Student: How can a small protein grip a surface that mixes greasy side chains with charged and polar groups? The target is a DUF4145 domain-containing protein from Mesorhizobium sp. WSM4313, and the binder is a 69-residue minibinder.

Target: MRLDNTGRMEAIAIFPAAKAAHEDIPAPARTFLQQGFETLHAPDAAAVMAGSAVDAMLKAHGLNDGGLYARIDEALNQNLLTDGMAKWAHSVRLGSNRPRHADEKKPHVSADEARQSVEFAEALGNFMFVLTARIDRGIKAAKHAEKSPAT

Starting binder: MTEAEFEVALGLILEAIAEQAVLSGEIDPSLVAEFYEKARERIKFGVDSVKEMRKKAHEVLREVKEENQ

Predicted starting complex, target first:
Amino acid sequence: MRLDNTGRMEAIAIFPAAKAAHEDIPAPARTFLQQGFETLHAPDAAAVMAGSAVDAMLKAHGLNDGGLYARIDEALNQNLLTDGMAKWAHSVRLGSNRPRHADEKKPHVSADEARQSVEFAEALGNFMFVLTARIDRGIKAAKHAEKSPAT
Amino acid sequence: MTEAEFEVALGLILEAIAEQAVLSGEIDPSLVAEFYEKARERIKFGVDSVKEMRKKAHEVLREVKEENQ
């Protein structure tokens, strides 16, 4: 028997708890990604949030010109993405557009597509911001060790 | 950049690129060791920026993909 001393946990519970977006991801990208995690039960909403997260990540990395299409291509040109990531990013961009534009052929995003879109947004955040933070901390730690040998 | 700083940065970059390439389906996991070996041969201390390390690492990734397709 699941413990719930109020009973309301089963009546109003959100199964299971949503993932937390990594703290090294700056706002507003972190918030869009978090909302993507929290809306996976509504695939169209999650896909839109994932696209918004990707767009915000690119902007926070200094890619502010043009639309999302152009910024993804520029990120690839600057070696901020692999070829496979760029292809995946364009799939996320197209999926986020379908609910907004009522695509006559495929207006809605499947649950699997939404999960993959949010997963990509998380992977991009890790690559652009979490990795950068790890490199910065590692370089600073190496510098500190070089200065610390004196008594 | 000192050699210690270079080694930390390069290791983190290669790990991140390999992880993403496998996750995206860009390379099979069995190719990760080849990617590391080629990248470490290509990218030596003397490369002064993270940007250039990433550029060279992406070039190596493309080479590994092409040779194994």
């Amino acid at each position: 028997m699941r413990l719930d001393n109020t009973g309301r946990m089963e009546a109003i519970a959100i199964f299971p708890a949503a993932k937390a977006a990594h703290e090294d991801i700056p706002a507003p990208a972190r918030t869009f990604l978090q909302q993507g995690f929290e809306t996976l039960h509504a695939p169209d909403a999650a896909a839109v949030m994932a696209g918004s997260a990707v767009d915000a990540m690119l902007k926070a990395h200094g890619l502010n010109d043009g639309g999302l299409y152009a910024r993804i291509d520029e990120a690839l040109n600057q070696n901020l993405l692999t070829d496979g990531m760029a292809k995946w990013a364009h799939s996320v961009r197209l999926g986020s557009n379908r609910p907004r534009h009522a695509d006559e052929k495929k207006p809605h995003v499947s649950a699997d597509e939404a999960r993959q879109s949010v997963e990509f947004a998380e992977a991009l955040g890790n690559f652009m911001f979490v990795l950068t933070a790890r490199i910065d901390r590692g370089i600073k730690a190496a510098k500190h060790a070089e200065k610390s040998p004196a008594t | 950049m000192t050699e210690a700083e270079f080694e930390v940065a390069l290791g983190l970059i290669l790990e991140a690129i390999a992880e993403q390439a496998v996750l995206s389906g860009e390379i099979d996991p069995s190719l990760v060791a080849e990617f590391y070996e080629k990248a470490r041969e290509r990218i030596k201390f003397g490369v002064d920026s993270v940007k250039e390390m990433r550029k060279k690492a992406h070039e190596v990734l493309r080479e590994v993909k092409e040779e194994n397709q």

Tutor: It has to cover the greasy parts without burying polar groups unpartnered. At the start, binder helix 1 lies along the target's W88, F127, L131, I135 and I139, while the following loop and helix 3 meet the more polar target stretch from N79 to G84. Every structure and binding effect here is a computed estimate, not a measurement.

Student: Our baseline is the best design so far, initially this one. How do the binder replacements T2S and E5V together affect binding?

Tutor: Predicted binding suffers greatly, and no reliable pose emerges. Binder T2 only grazes target E146, while E5 rests on target I139 and K143. Valine removes a negative charge near E146 but may be too short to keep that packing. The replacements' effects can't be separated.

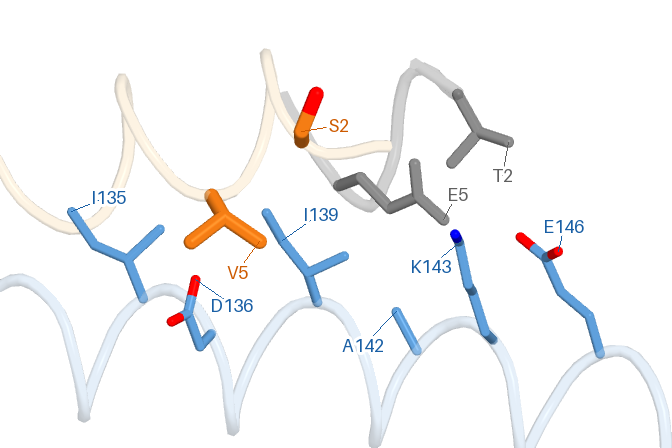
E5V and T2S overlaid on the baseline pose near target I139, K143 and E146, with old side chains gray, new ones orange and target residues blue. The close-ups each come from a single predicted structure, whose polar contacts are dashed; the description keeps to bonds found in a majority of the models.

Student: With I13T, E15R and E26Y, should we expect improvement?

Tutor: No, expect a steep decline, with no dependable pose. Binder I13 packs on target I135, E15 brushes R134, and E26 hydrogen-bonds to T82 and the backbone of D83 and G84. Polar threonine against I135, arginine beside arginine, or a bulky ring in the loop could each be responsible.

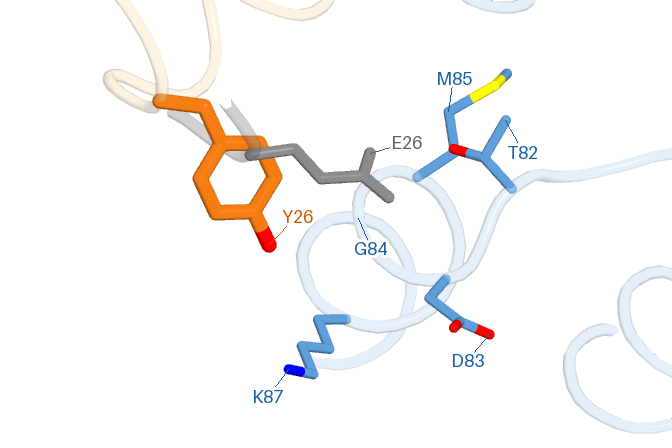
E26Y beside target T82, D83 and G84.

Student: Gain, loss or no change from H58N?

Tutor: A predicted gain. In helix 3, histidine packs on target N79 and T82 and hydrogen-bonds to N79's backbone. Asparagine bonds to N79 and the backbone of L81, so a compact amide seems to suit this loop. Binder R54 also gains a bond to F127's backbone and R62 packs on D83, although K65 loses its salt bridge there. H58N enters the baseline.

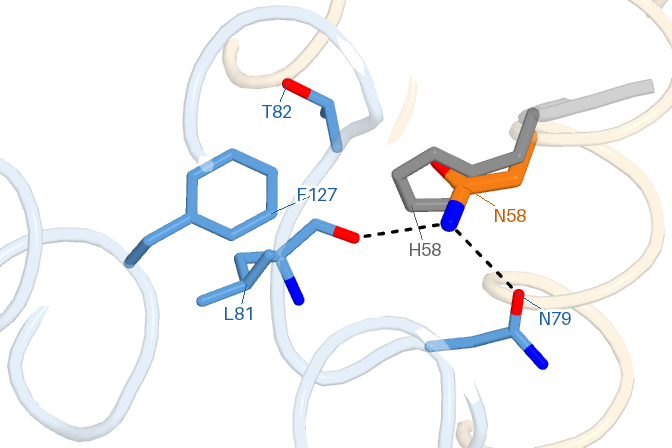
H58N beside target N79, L81 and T82.

Student: Would T2I hurt how this binder sticks?

Tutor: Yes, it's predicted to hurt badly, leaving the placement uncertain. In the new baseline, binder T2, just before helix 1, packs on target E146 and hydrogen-bonds to it. Isoleucine has no hydroxyl, so it probably leaves that carboxylate facing only hydrocarbon.

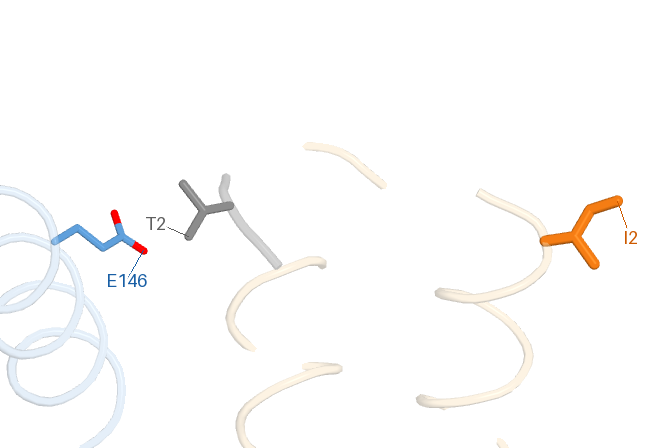
T2I overlaid on the baseline pose beside target E146.

Student: What do T2S and M53Q do to binding?

Tutor: Modelled binding suffers heavily, and no clear pose remains. Serine keeps a hydroxyl for target E146 but lacks threonine's methyl group. Binder M53 in helix 3 has no steady target contact, so any harm there may come through the binder's own packing. Neither is singled out.

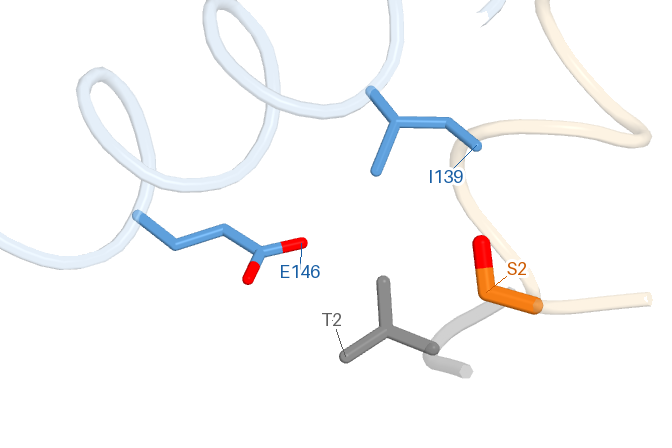
T2S overlaid on the baseline pose near target I139 and E146.

Student: Should A4L, A16G and E26Q improve the binder?

Tutor: No, expect a sharp decline and no trustworthy pose. Binder A4 skims target E146, A16 packs on F127 and L131, and E26 lies against D83 and G84. The design adds bulk, removes a methyl group and neutralises a charge all at once, so the contacts don't reveal the cause.

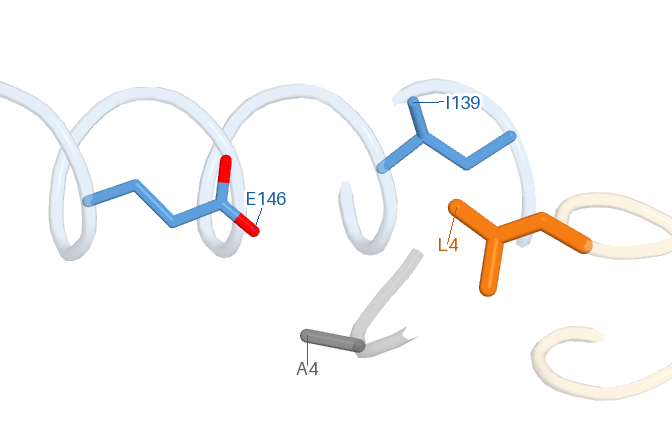
A4L overlaid on the baseline pose near target I139 and E146.

Student: Gain, loss or no change from N58Q with L61P?

Tutor: A large predicted loss, without a settled pose. Glutamine may overshoot binder N58's partners, target N79 and L81. Proline replaces the leucine resting on target T82 and could also kink helix 3. Either might be enough.

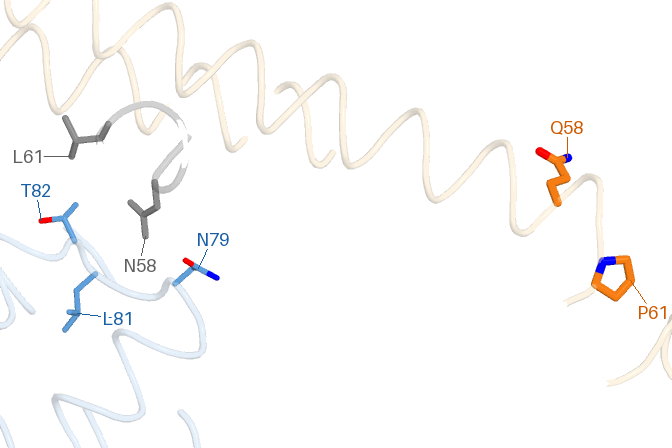
N58Q and L61P overlaid on the baseline pose near target N79, L81 and T82.

Student: Would E26Q with E66A hurt?

Tutor: No, it should help, according to the prediction. Binder Q26 keeps glutamate's packing on target D83 and G84 and its bond to G84's backbone, without putting a negative charge beside D83. Relief of that repulsion is plausible, but E66A may contribute, even though position 66 has no steady target contact before or after. Both join the baseline.

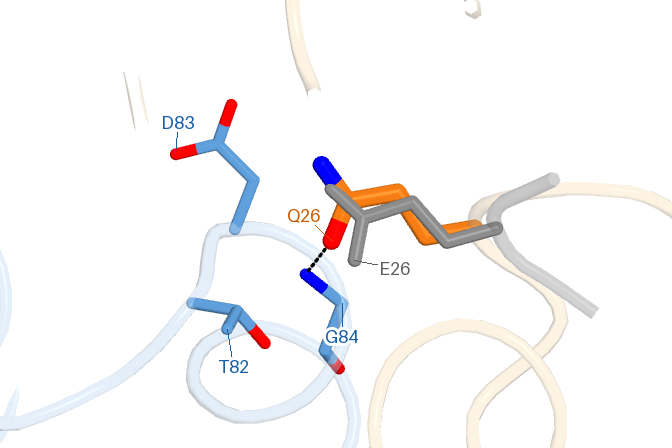
E26Q beside target T82, D83 and G84.

Student: How do E5F, L23S and R62F affect binding?

Tutor: Predicted binding suffers severely, and the binder finds no convincing position. A rigid ring replaces binder E5 against target I139 and K143, serine offers W88 far less greasy surface than L23, and phenylalanine cannot make R62's salt bridge with D83. Any of these could matter.

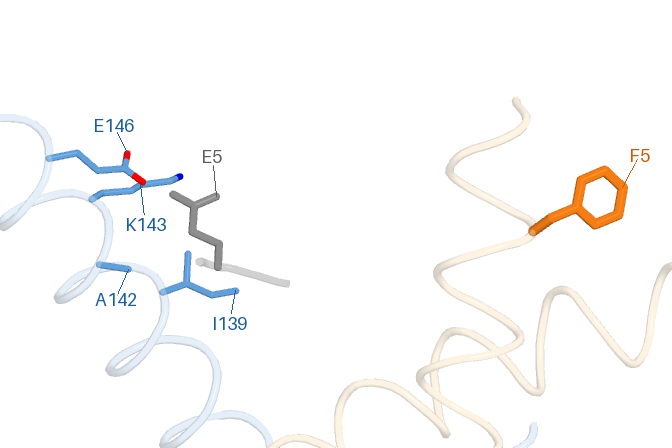
E5F overlaid on the baseline pose near target I139, K143 and E146.

Student: Should we expect improvement from L23E, R54E and R62Q?

Tutor: No, expect a major decline, with the pose unresolved. Binder E23 would bring charge to target W88, E54 cannot donate arginine's hydrogen bond to F127's backbone, and Q62 gives up the salt bridge with D83. Each looks unfavourable, but none is isolated.

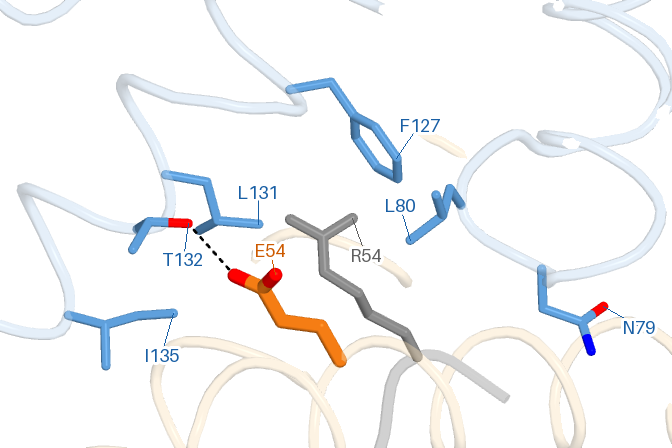
R54E near target F127, L131 and T132.

Student: Gain, loss or no change from V8M and I17N?

Tutor: A heavy predicted loss, with no reliable placement. Binder V8 sits on target G138, where a close approach to the backbone may leave little room for methionine. Binder I17 packs on T82 and F127, and asparagine would put a polar amide against that ring. Both explanations are tentative.

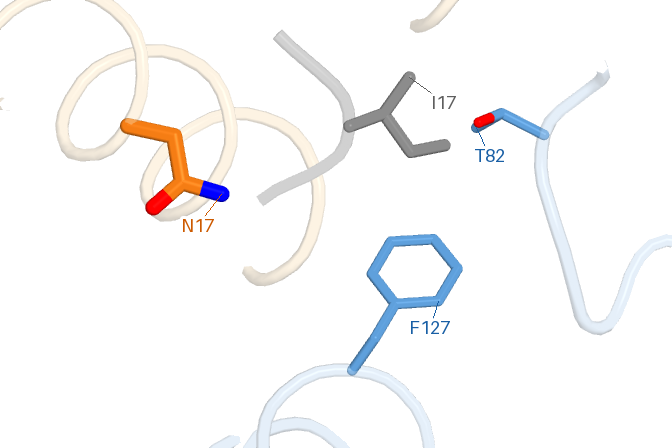
I17N overlaid on the baseline pose beside target T82 and F127.

Student: Would I13V, A16G and I17V hurt?

Tutor: No, they're predicted to help. Binder V13 still packs on target I135, V17 keeps F127 while leaving T82, and G16 now only grazes F127 and L131. Elsewhere, binder A9 gains packing on I139, E5 packs on E146, and E15 forms a salt bridge with R134. Smaller side chains may let helix 1 seat better, though the credit belongs to the set, and all three enter the baseline. With A16G and E26Q both accommodated, A4L becomes the main suspect in their earlier combination.

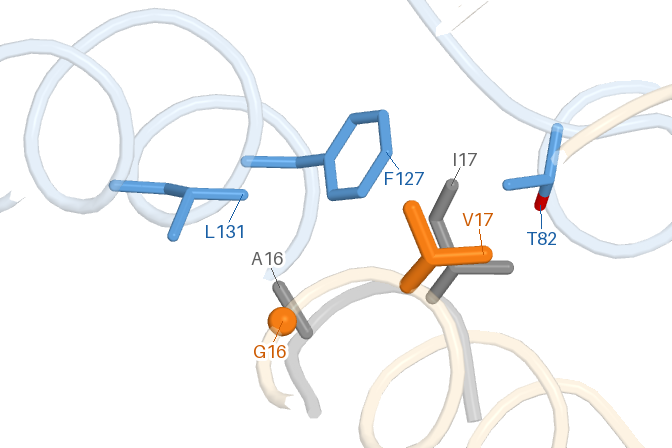
I17V and A16G near target T82, F127 and L131.

Student: What is the effect of A4W and E15L?

Tutor: Computed binding suffers greatly, and no firm pose emerges. Tryptophan may crowd target E146, which binder A4 only skims, while leucine cannot keep E15's salt bridge to R134. We can't apportion the damage.

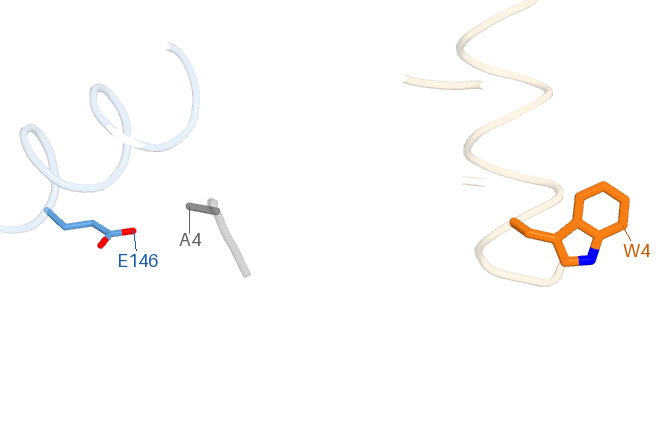
A4W overlaid on the baseline pose beside target E146.

Student: Should L12F with L61D improve the binder?

Tutor: No, expect a steep decline and an uncertain pose. Binder L12 packs on target R134 and I135, where a ring may fit poorly. Aspartate would replace L61's greasy contact with T82 and bring negative charge toward neighbouring D83. Either or both may be responsible.

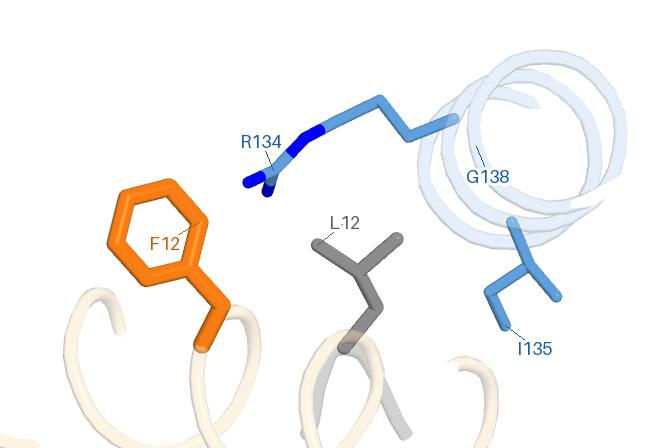
L12F overlaid on the baseline pose near target R134, I135 and G138.

Student: Gain, loss or no change from S24Q?

Tutor: A large predicted loss. At the end of helix 1, serine packs on target G84, whereas glutamine lies on W88. Binder L23 loses W88, and Q26 loses both its D83 packing and its bond to G84's backbone. The longer side chain apparently displaces its neighbours.

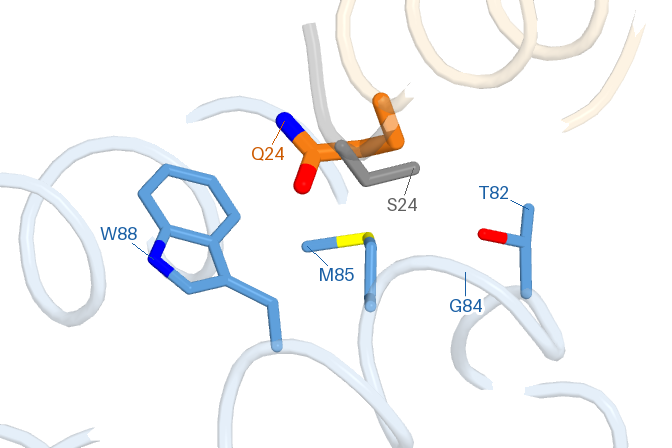
S24Q near target G84, M85 and W88.

Student: Would E5Y hurt?

Tutor: Yes, it's predicted to hurt badly, with no dependable pose. Binder E5 now packs on target K143 and E146. Despite the like charge of E146, glutamate may suit this spot through its flexibility and attraction to K143. Tyrosine lacks both, as do the valine and phenylalanine in earlier designs.

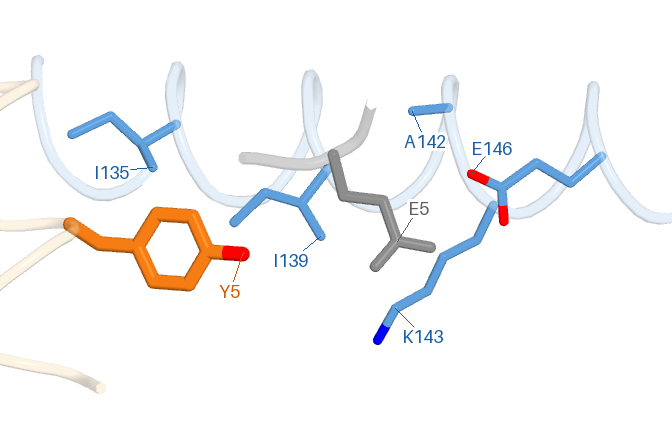
E5Y overlaid on the baseline pose near target I139, K143 and E146.

Student: How do Q26T and R54L affect binding?

Tutor: Predicted binding suffers greatly. Binder T26 keeps the bond to target G84's backbone and packs on and bonds to T82, but no longer packs on D83 and G84. L54 rests on F127, giving up arginine's hydrogen bonds to T132 and F127's backbone. Binder N58 also loses its N79 bond, and E5 its E146 packing. The new contacts seem not to repay those losses, whichever replacement drives them.

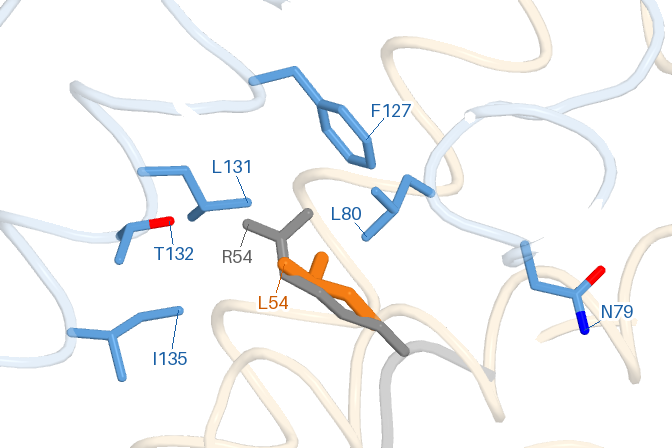
R54L near target F127, L131 and T132.

Student: Which design is best overall?

Tutor: The one carrying I13V, A16G, I17V, E26Q, H58N and E66A. It is predicted to bind far better than the start, with a confidently modelled interface.

Final binder: MTEAEFEVALGLVLEGVAEQAVLSGQIDPSLVAEFYEKARERIKFGVDSVKEMRKKANEVLREVKAENQ

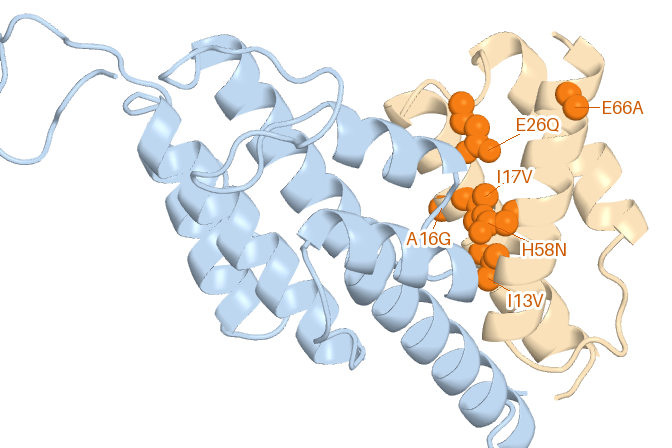
The final complex, with the target pale blue, the binder pale orange and side chains that differ from the start as orange spheres.

Student: So what does this target want from a binder?

Tutor: The predictions favor a compact, nonpolar face on helix 1: binder V8, A9, L12, V13, G16 and V17 along target G138, I139, I135, L131 and F127. Further along, binder Q20 covers M85 and F127, L23 meets W88, and small S24 fits against G84.

Around that, they favor well-matched polar partners: binder T2's hydroxyl for target E146, E5 beside K143, E15 for R134, neutral Q26 near D83, and R62 for D83's charge. Binder R54 donates hydrogen bonds to F127's backbone and T132, and the short amide of N58 serves N79 and L81, with L61 resting on T82.

Single replacements argue against isoleucine at binder position 2, tyrosine at 5 and glutamine at 24. The combined designs suggest, less firmly, avoiding extra bulk along helix 1, polar groups on its greasy face, proline in helix 3, and the loss of either salt bridge.